# Side-chain replacements in a minibinder against a DNA repair methyltransferase

The starting design was a helical minibinder of 69 residues, set against methylated-DNA--[protein]-cysteine S-methyltransferase from Neisseriaceae. All structures and changes in binding described here were predicted, and none was measured.

Target sequence, possibly a single domain: MEYCYAAPFGTLLCRHDGTHFTEIVLSTQAQNFLPPLPDNLARDFDRYFAGSLKTFRHPVSPKGTPFQQRVWAEIAAIPAGQVRSYREIAQRIGSHPRPVGSACGKNPLPLLIPCHRVVAADGSLGGFSMGADPEQGLNIKRWLLAHEGVNI

Starting binder sequence: MKSNEELFEEFLEERRDKFSEKFKELYEDVKERYPGKSKADQLFILMDENPDVEDEFQDHFAEFVKENR

Co-folded model of the target and the binder:
């Protein structure tokens, strides 16, 4: 089932199968062609964007290869207000920063798997391919980090 | 202690023949499409385009990292 959620930066486009979110797309565009996210599913997003939630309680079971799963598991463990570098994640799983960055970009569940908290080793933002326009994606990433108290 | 980036470059120079025929065929296709790219960049393109082949590469590289840490 597909839903929309009005976020401060635009819209979350959500797909949910009755048990898990299967896809989340972050967009800077307004969207009103989909039904709104049901209240029981929206509650943690309401609290997150209001600044009162630190950890989403939704279970995550993203589809991906074993390597992608290892990357996403490391990302899922990064608390709000903290960041990790692609290099740090690569070190932990025995890989190279470049394929780690690629796996970040293929994350089907941004926010729930907080790939916006992964940055370049030099402290720069790196990438964030959540929208059609790279600049829009980086604006969302910067917004999310600032919302969590991280200013890059 | 060597970084994983340094170990990656050593791994590429050893020219390991542990990879499947599917991996080798897809790599040759990337080489033909991007002949001016370095071997590292060609492999990153290969992995980005082919998740199953990427998993094969990552298993071998993780083993190499473990052996050479």
């Amino acid at each position: 089932m597909e839903y929309c959620y009005a976020a401060p930066f635009g819209t979350l486009l959500c797909r949910h199968d009755g048990t898990h979110f299967t896809e989340i797309v972050l967009s800077t565009q307004a969207q009103n062609f989909l039904p709104p996210l049901p209240d029981n599913l929206a509650r943690d997003f309401d609290r997150y964007f209001a600044g009162s939630l630190k950890t989403f309680r939704h279970p995550v079971s993203p589809k991906g290869t074993p390597f992608q799963q290892r990357v996403w598991a490391e990302i899922a463990a990064i608390p709000a207000g903290q960041v990790r570098s692609y290099r740090e994640i690569a070190q932990r799983i025995g890989s190279h920063p470049r394929p780690v960055g690629s796996a970040c970009g293929k994350n089907p569940l941004p926010l729930l798997i907080p790939c916006h908290r992964v940055v370049a080793a030099d402290g720069s933002l790196g990438g964030f391919s959540m929208g059609a326009d790279p600049e829009q994606g980086l604006n969302i990433k910067r917004w999310l980090l600032a919302h969590e108290g991280v200013n890059i | 202690m060597k970084s994983n980036e340094e170990l990656f470059e050593e791994f590429l120079e050893e020219r390991r023949d542990k990879f499947s025929e599917k991996f080798k065929e897809l790599y040759e296709d990337v080489k033909e499409r991007y002949p001016g790219k370095s071997k590292a960049d060609q492999l990153f393109i290969l992995m980005d385009e082919n998740p199953d082949v990427e998993d094969e590469f990552q298993d071998h590289f993780a083993e190499f990292v473990k052996e050479n840490r």

Binder helix 1 lay against the target's Arg87 and the loop around His96. Helix 3 ran across target Arg98, Pro99, Ser102 and Lys106, while helix 4 covered target Pro66, Phe67 and Arg70 and reached Ser95.

## 1. Gln58→Leu + Phe61→Tyr

Binder Gln58 rested on target Phe67 and Pro99 and hydrogen-bonded to Ser95, which binder Phe61 also touched. Predicted affinity was far lower for this variant, and no reliable bound arrangement emerged. Leucine's inability to keep the hydrogen bond may have mattered, though the tyrosine could share the blame.

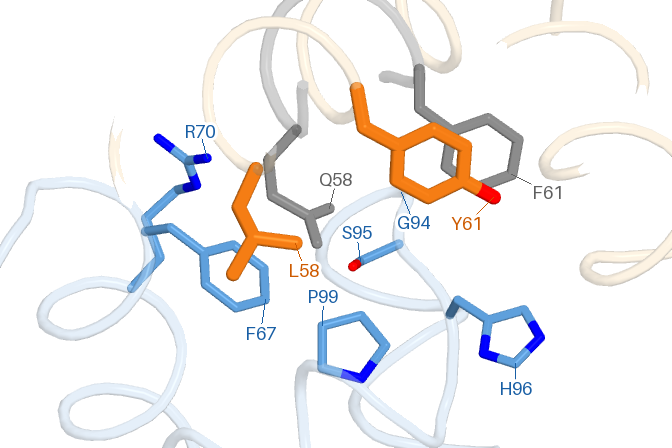
Gln58→Leu + Phe61→Tyr near target Phe67, Ser95 and Pro99, with old side chains gray, new ones orange and target residues blue. Here and below, any dashes link polar atoms that lie close in one sampled model; the discussion ignores those that don't recur across predictions.

## 2. Asp48→Ala + Phe61→Arg

Binder Asp48 hydrogen-bonded to target Ser102 and held Lys106 through a salt bridge and a backbone hydrogen bond; binder Phe61 met target Ser95. The pair was expected to hurt greatly, and the binder could not be placed with confidence. Removing an acid and adding a base probably suited this positively charged site poorly.

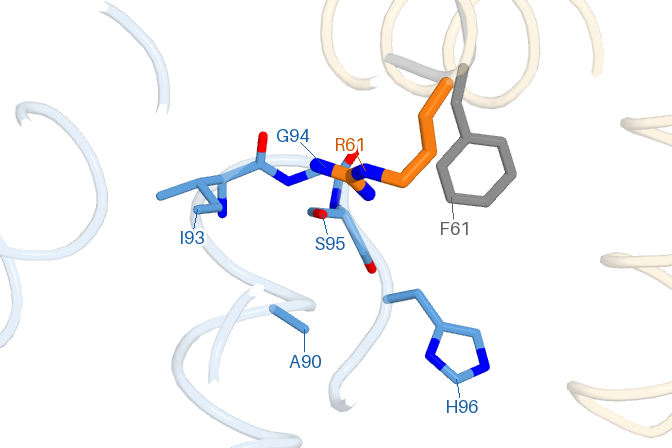
Phe61→Arg, overlaid on the earlier design's pose, near target Gly94, Ser95 and His96.

## 3. Asn4→Thr + Gln58→His

Binder Asn4 touched target Gln91 and hydrogen-bonded to the backbone of Ala90 and Ser95, while binder Gln58 linked target Phe67, Pro99 and Ser95. By the model, the variant was much less likely to bind. Its position was uncertain, but both new side chains are polar, suggesting that polarity alone could not substitute for the amides' geometry.

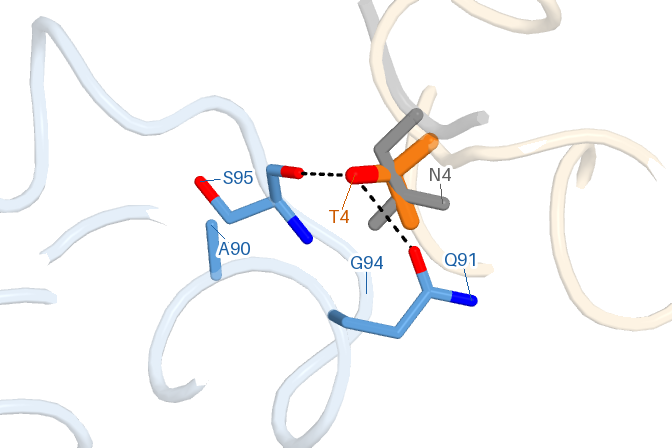
Asn4→Thr beside target Ala90, Gln91 and Ser95.

## 4. Leu26→Lys + Pro51→Asp

Leu26, in binder helix 2, had no lasting target contact, and Pro51, in helix 4, only grazed target Thr65, Gln68 and Lys106. These replacements were predicted to be helpful, and both were carried forward.

Asp51 hydrogen-bonded to target Gln68 and formed a salt bridge with Lys106, while binder Asp48 lost its own bridge to that lysine. Binder Asp55 also gained contact with target Thr65. The new polar bonds are a plausible explanation, although Lys26 was not tested separately.

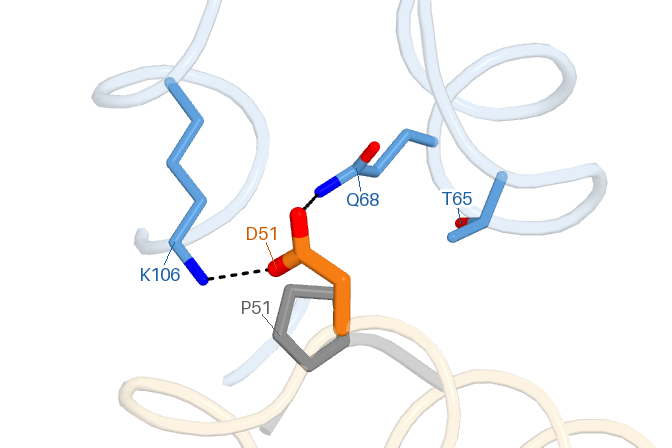
Pro51→Asp with target Thr65, Gln68 and Lys106.

## 5. Phe44→Ile + Asp48→Ser

In binder helix 3, Phe44 nestled against target His96, Arg98 and Pro99, and Asp48 still hydrogen-bonded to target Ser102 and Lys106. Predicted affinity fell far below that of the best design so far. No convincing complex formed, perhaps because isoleucine lacks the ring's broad face and serine lacks aspartate's reach and charge.

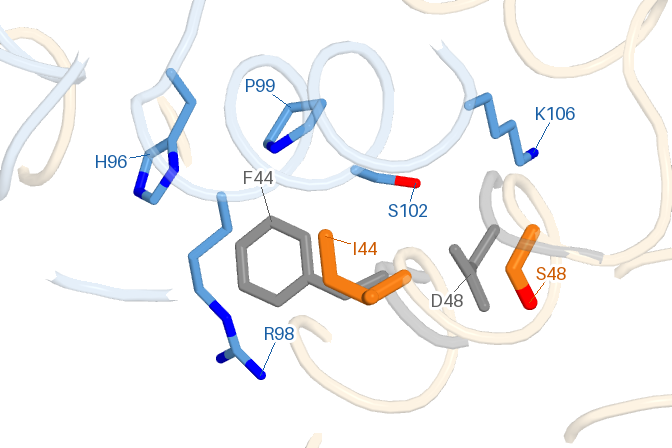
Phe44→Ile + Asp48→Ser facing target His96, Arg98, Pro99, Ser102 and Lys106.

## 6. Asp29→Glu + Leu43→Val

Neither Asp29 in binder helix 2 nor Leu43 in helix 3 consistently touched the target. The variant was more likely to bind, by the model, and became the best design so far.

The new residues also stayed off the interface, but binder Met47 now met target Pro99, and binder Asp48 regained its salt bridge to target Lys106. Helix 3 may have settled differently, though the contacts do not show which replacement was responsible.

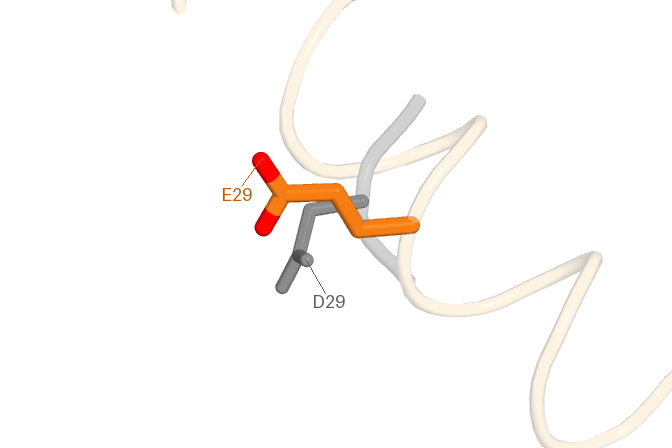
Asp29→Glu, with no target residue near enough to draw.

## 7. Glu5→Ile + Asp55→Glu

Binder Glu5 formed a salt bridge with target Arg87 and lay along His96 and Pro97. Binder Asp55 touched target Thr65 and Pro66 and hydrogen-bonded to the Phe67 backbone. The combination was predicted to be very harmful.

Glu55 kept the backbone bond and gained a salt bridge to target Arg70, but left Thr65. Ile5 retained the packing without the bridge to target Arg87, a loss that may have outweighed any gain.

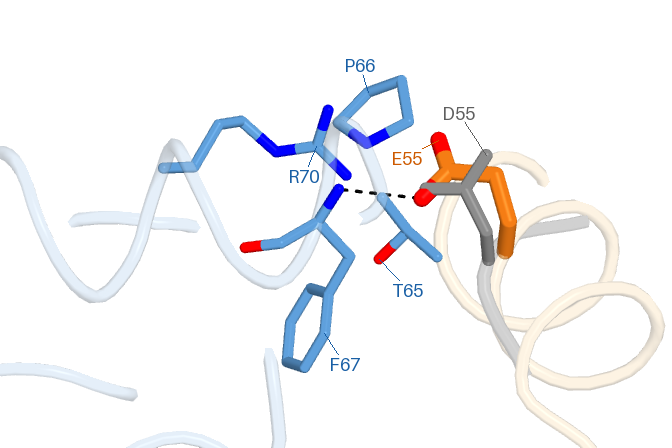
Asp55→Glu among target Thr65, Pro66, Phe67 and Arg70.

## 8. Phe44→Asp + Met47→Tyr

Both binder residues leaned on target Pro99, with Phe44 also covering target His96 and Arg98. Replacing them was expected to hurt badly, and gave no dependable binding mode. A small charged group was probably a poor cover for this patch, and tyrosine may have crowded it.

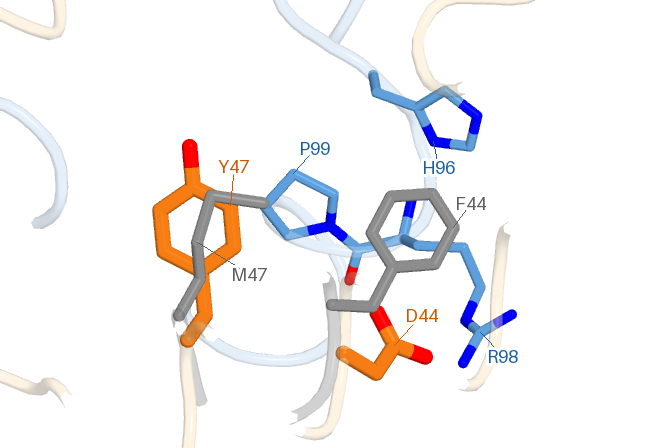
Phe44→Asp + Met47→Tyr, superimposed on the earlier design's pose, by target His96, Arg98 and Pro99.

## 9. Ile45→Ala + Gln58→Ser

Binder Ile45 had no regular target partner, whereas Gln58 spanned target Phe67, Pro99 and Ser95. Predicted affinity was much lower. Ser58 reached only target Phe67, and binder Glu54 bonded to target Ser102 and Lys106 as binder Asp48 lost its salt bridge. Serine was probably too short, though Ala45 may also have loosened the fold.

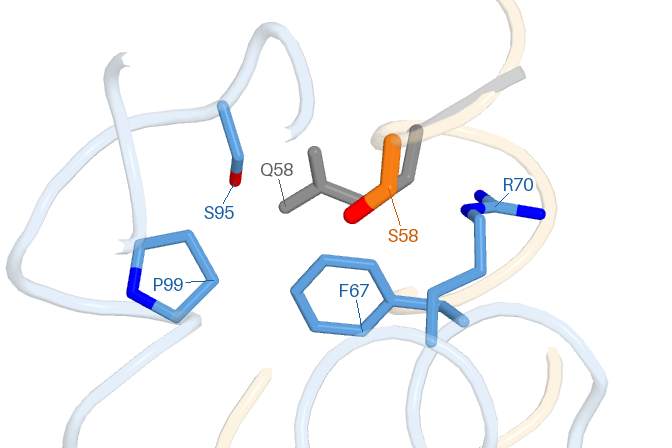
Gln58→Ser near target Phe67, Ser95 and Pro99.

## 10. Glu5→Trp + Ala62→Gln

Binder Glu5 paired with target Arg87, while binder Ala62 just brushed target Ile93 and Gly94. The model made this variant far less likely to bind. Trp5 lay against target Arg87, His96 and Pro97, and Gln62 hydrogen-bonded to the target's Ile93 backbone. Extra bulk and a new bond apparently could not make up for the missing charge pair.

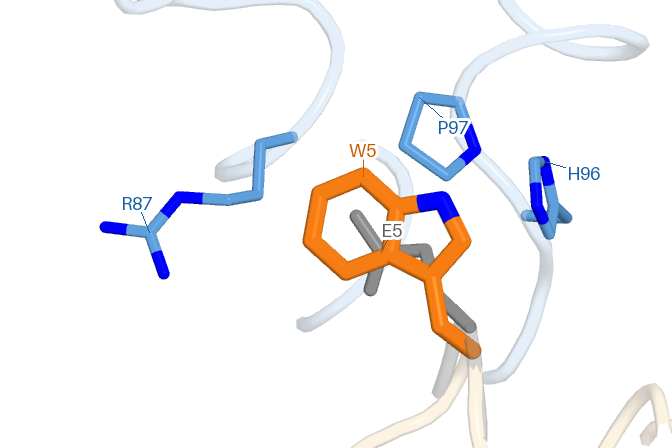
Glu5→Trp against target Arg87, His96 and Pro97.

## 11. Glu5→Ile + Asp51→Glu

Binder Glu5 bridged to target Arg87, and binder Asp51 engaged target Gln68 and Lys106. The result was a large drop in predicted affinity. Glu51 preserved both bonds, while Ile5 touched only target His96 and Pro97. That again pointed to the lost Arg87 salt bridge, without isolating it.

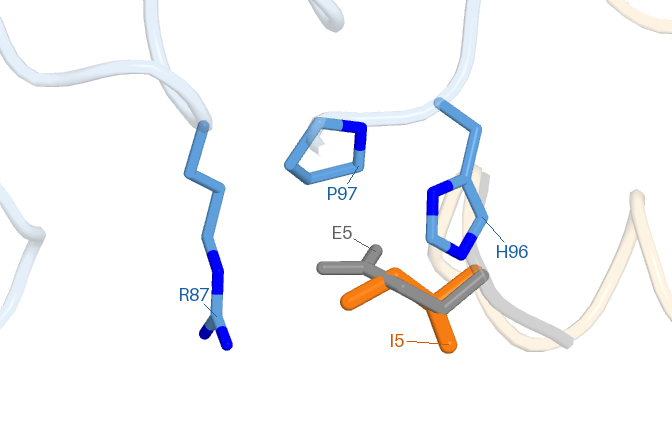
Glu5→Ile beside target Arg87, His96 and Pro97.

## 12. Phe44→Val + Asp51→Asn

Binder Phe44 covered target His96, Arg98 and Pro99; binder Asp51 bonded to target Gln68 and Lys106. Together the replacements were predicted to be strongly harmful.

Val44 no longer reached target His96, and Asn51 traded both bonds for contact with target Thr65. Neighboring contacts shifted too, with binder Asp48 losing its backbone bond to target Lys106. The missing ring and the missing charge may each have contributed.

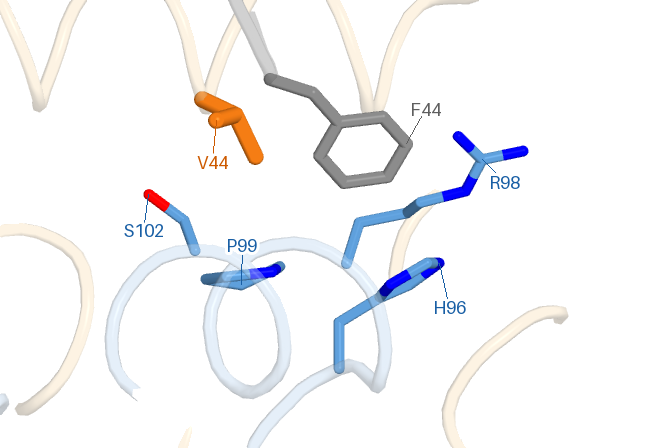
Phe44→Val with target His96, Arg98 and Pro99.

## 13. Phe44→Asp + Asp51→Ser

This variant altered the same binder positions, the ring over target His96, Arg98 and Pro99 and the acid beside target Gln68 and Lys106. Binding became far less likely in the model, which found no trustworthy placement. Any attraction between Asp44 and target Arg98 presumably fell short of what was removed.

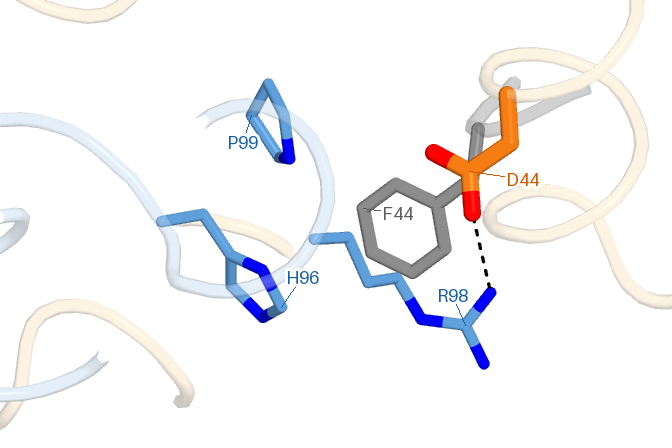
Phe44→Asp near target His96, Arg98 and Pro99.

## 14. Asn4→Ile + Glu54→Asp

Binder Asn4 hydrogen-bonded to the target backbone at Ala90 and Ser95, and binder Glu54 lay against target Phe67. These replacements were expected to hurt considerably.

Ile4 touched target Ser95 and Pro97 without those bonds, and Asp54 lost steady contact. Binder Asp48 also lost its salt bridge, and binder Asp51 its bond to target Gln68. The amide's bonding and glutamate's length may both have helped seat the binder.

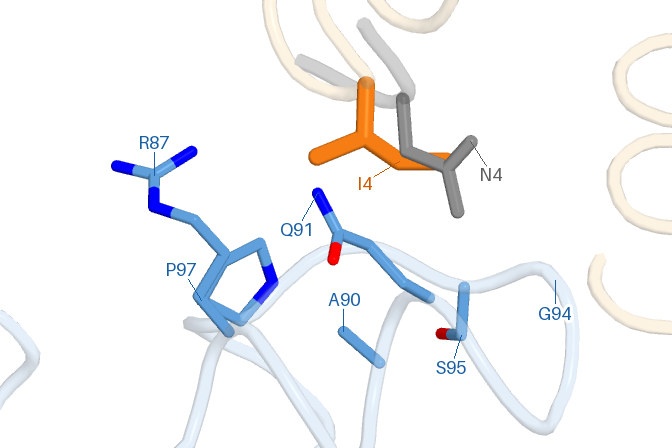
Asn4→Ile among target Ala90, Ser95 and Pro97.

## 15. Asp48→Thr + Glu54→Phe

Binder Asp48 held target Ser102 and Lys106, while binder Glu54 flanked target Phe67. Predicted affinity was far lower, and the bound arrangement was unresolved. Threonine, like alanine and serine, may have been a poor substitute for the carboxylate, though Phe54 could also have been at fault.

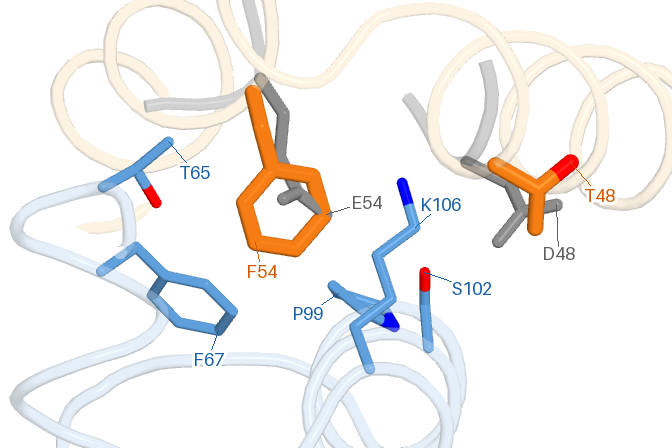
Asp48→Thr + Glu54→Phe near target Phe67, Ser102 and Lys106.

## 16. Glu54→Phe + Gln58→Ala

Both binder residues touched target Phe67, and Gln58 also reached target Pro99 and Ser95. The pair was predicted to do substantial harm. Phe54 contacted target Phe67 and Pro99, but Ala58 kept only target Phe67, and binder Asp48 lost its salt bridge. Added aromatic packing seemingly could not replace glutamine's reach and hydrogen bond.

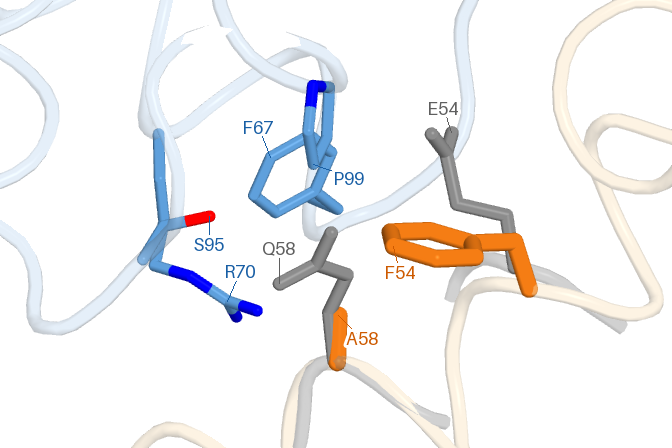
Glu54→Phe + Gln58→Ala by target Phe67, Ser95 and Pro99.

## The final design and what the target wants

Variant 6 was the best overall, carrying Leu26→Lys + Asp29→Glu + Leu43→Val + Pro51→Asp. Its predicted affinity was far higher than the starting design's, and its interface was confidently modelled.

Final binder sequence: MKSNEELFEEFLEERRDKFSEKFKEKYEEVKERYPGKSKADQVFILMDENDDVEDEFQDHFAEFVKENR

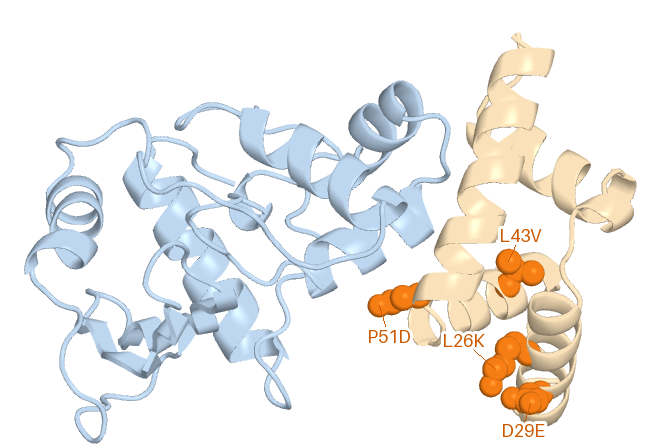
The final complex, with the target pale blue, the binder pale orange and side chains that differ from the start as orange spheres.

The predictions favored binder acids facing the target's bases: Glu5 opposite Arg87, and Asp48 and Asp51 opposite Lys106. Binder Asp41 and Asp59 likewise paired with target Arg98 and Arg70, but were never varied. At the center, they favored an aromatic Phe44 over target His96, Arg98 and Pro99, with binder Met47 alongside. The binder's amides Asn4 and Gln58 hydrogen-bonded around target Ser95, and its Glu54 and Asp55 met target Phe67.

Replacements always came in pairs, so these preferences are inferences, and residues off the interface also mattered. On that evidence, the predictions favor avoiding neutral replacements for the salt-bridging acids, smaller side chains at binder positions 44 and 58, and hydrophobic bulk gained at the cost of a hydrogen bond or charge pair.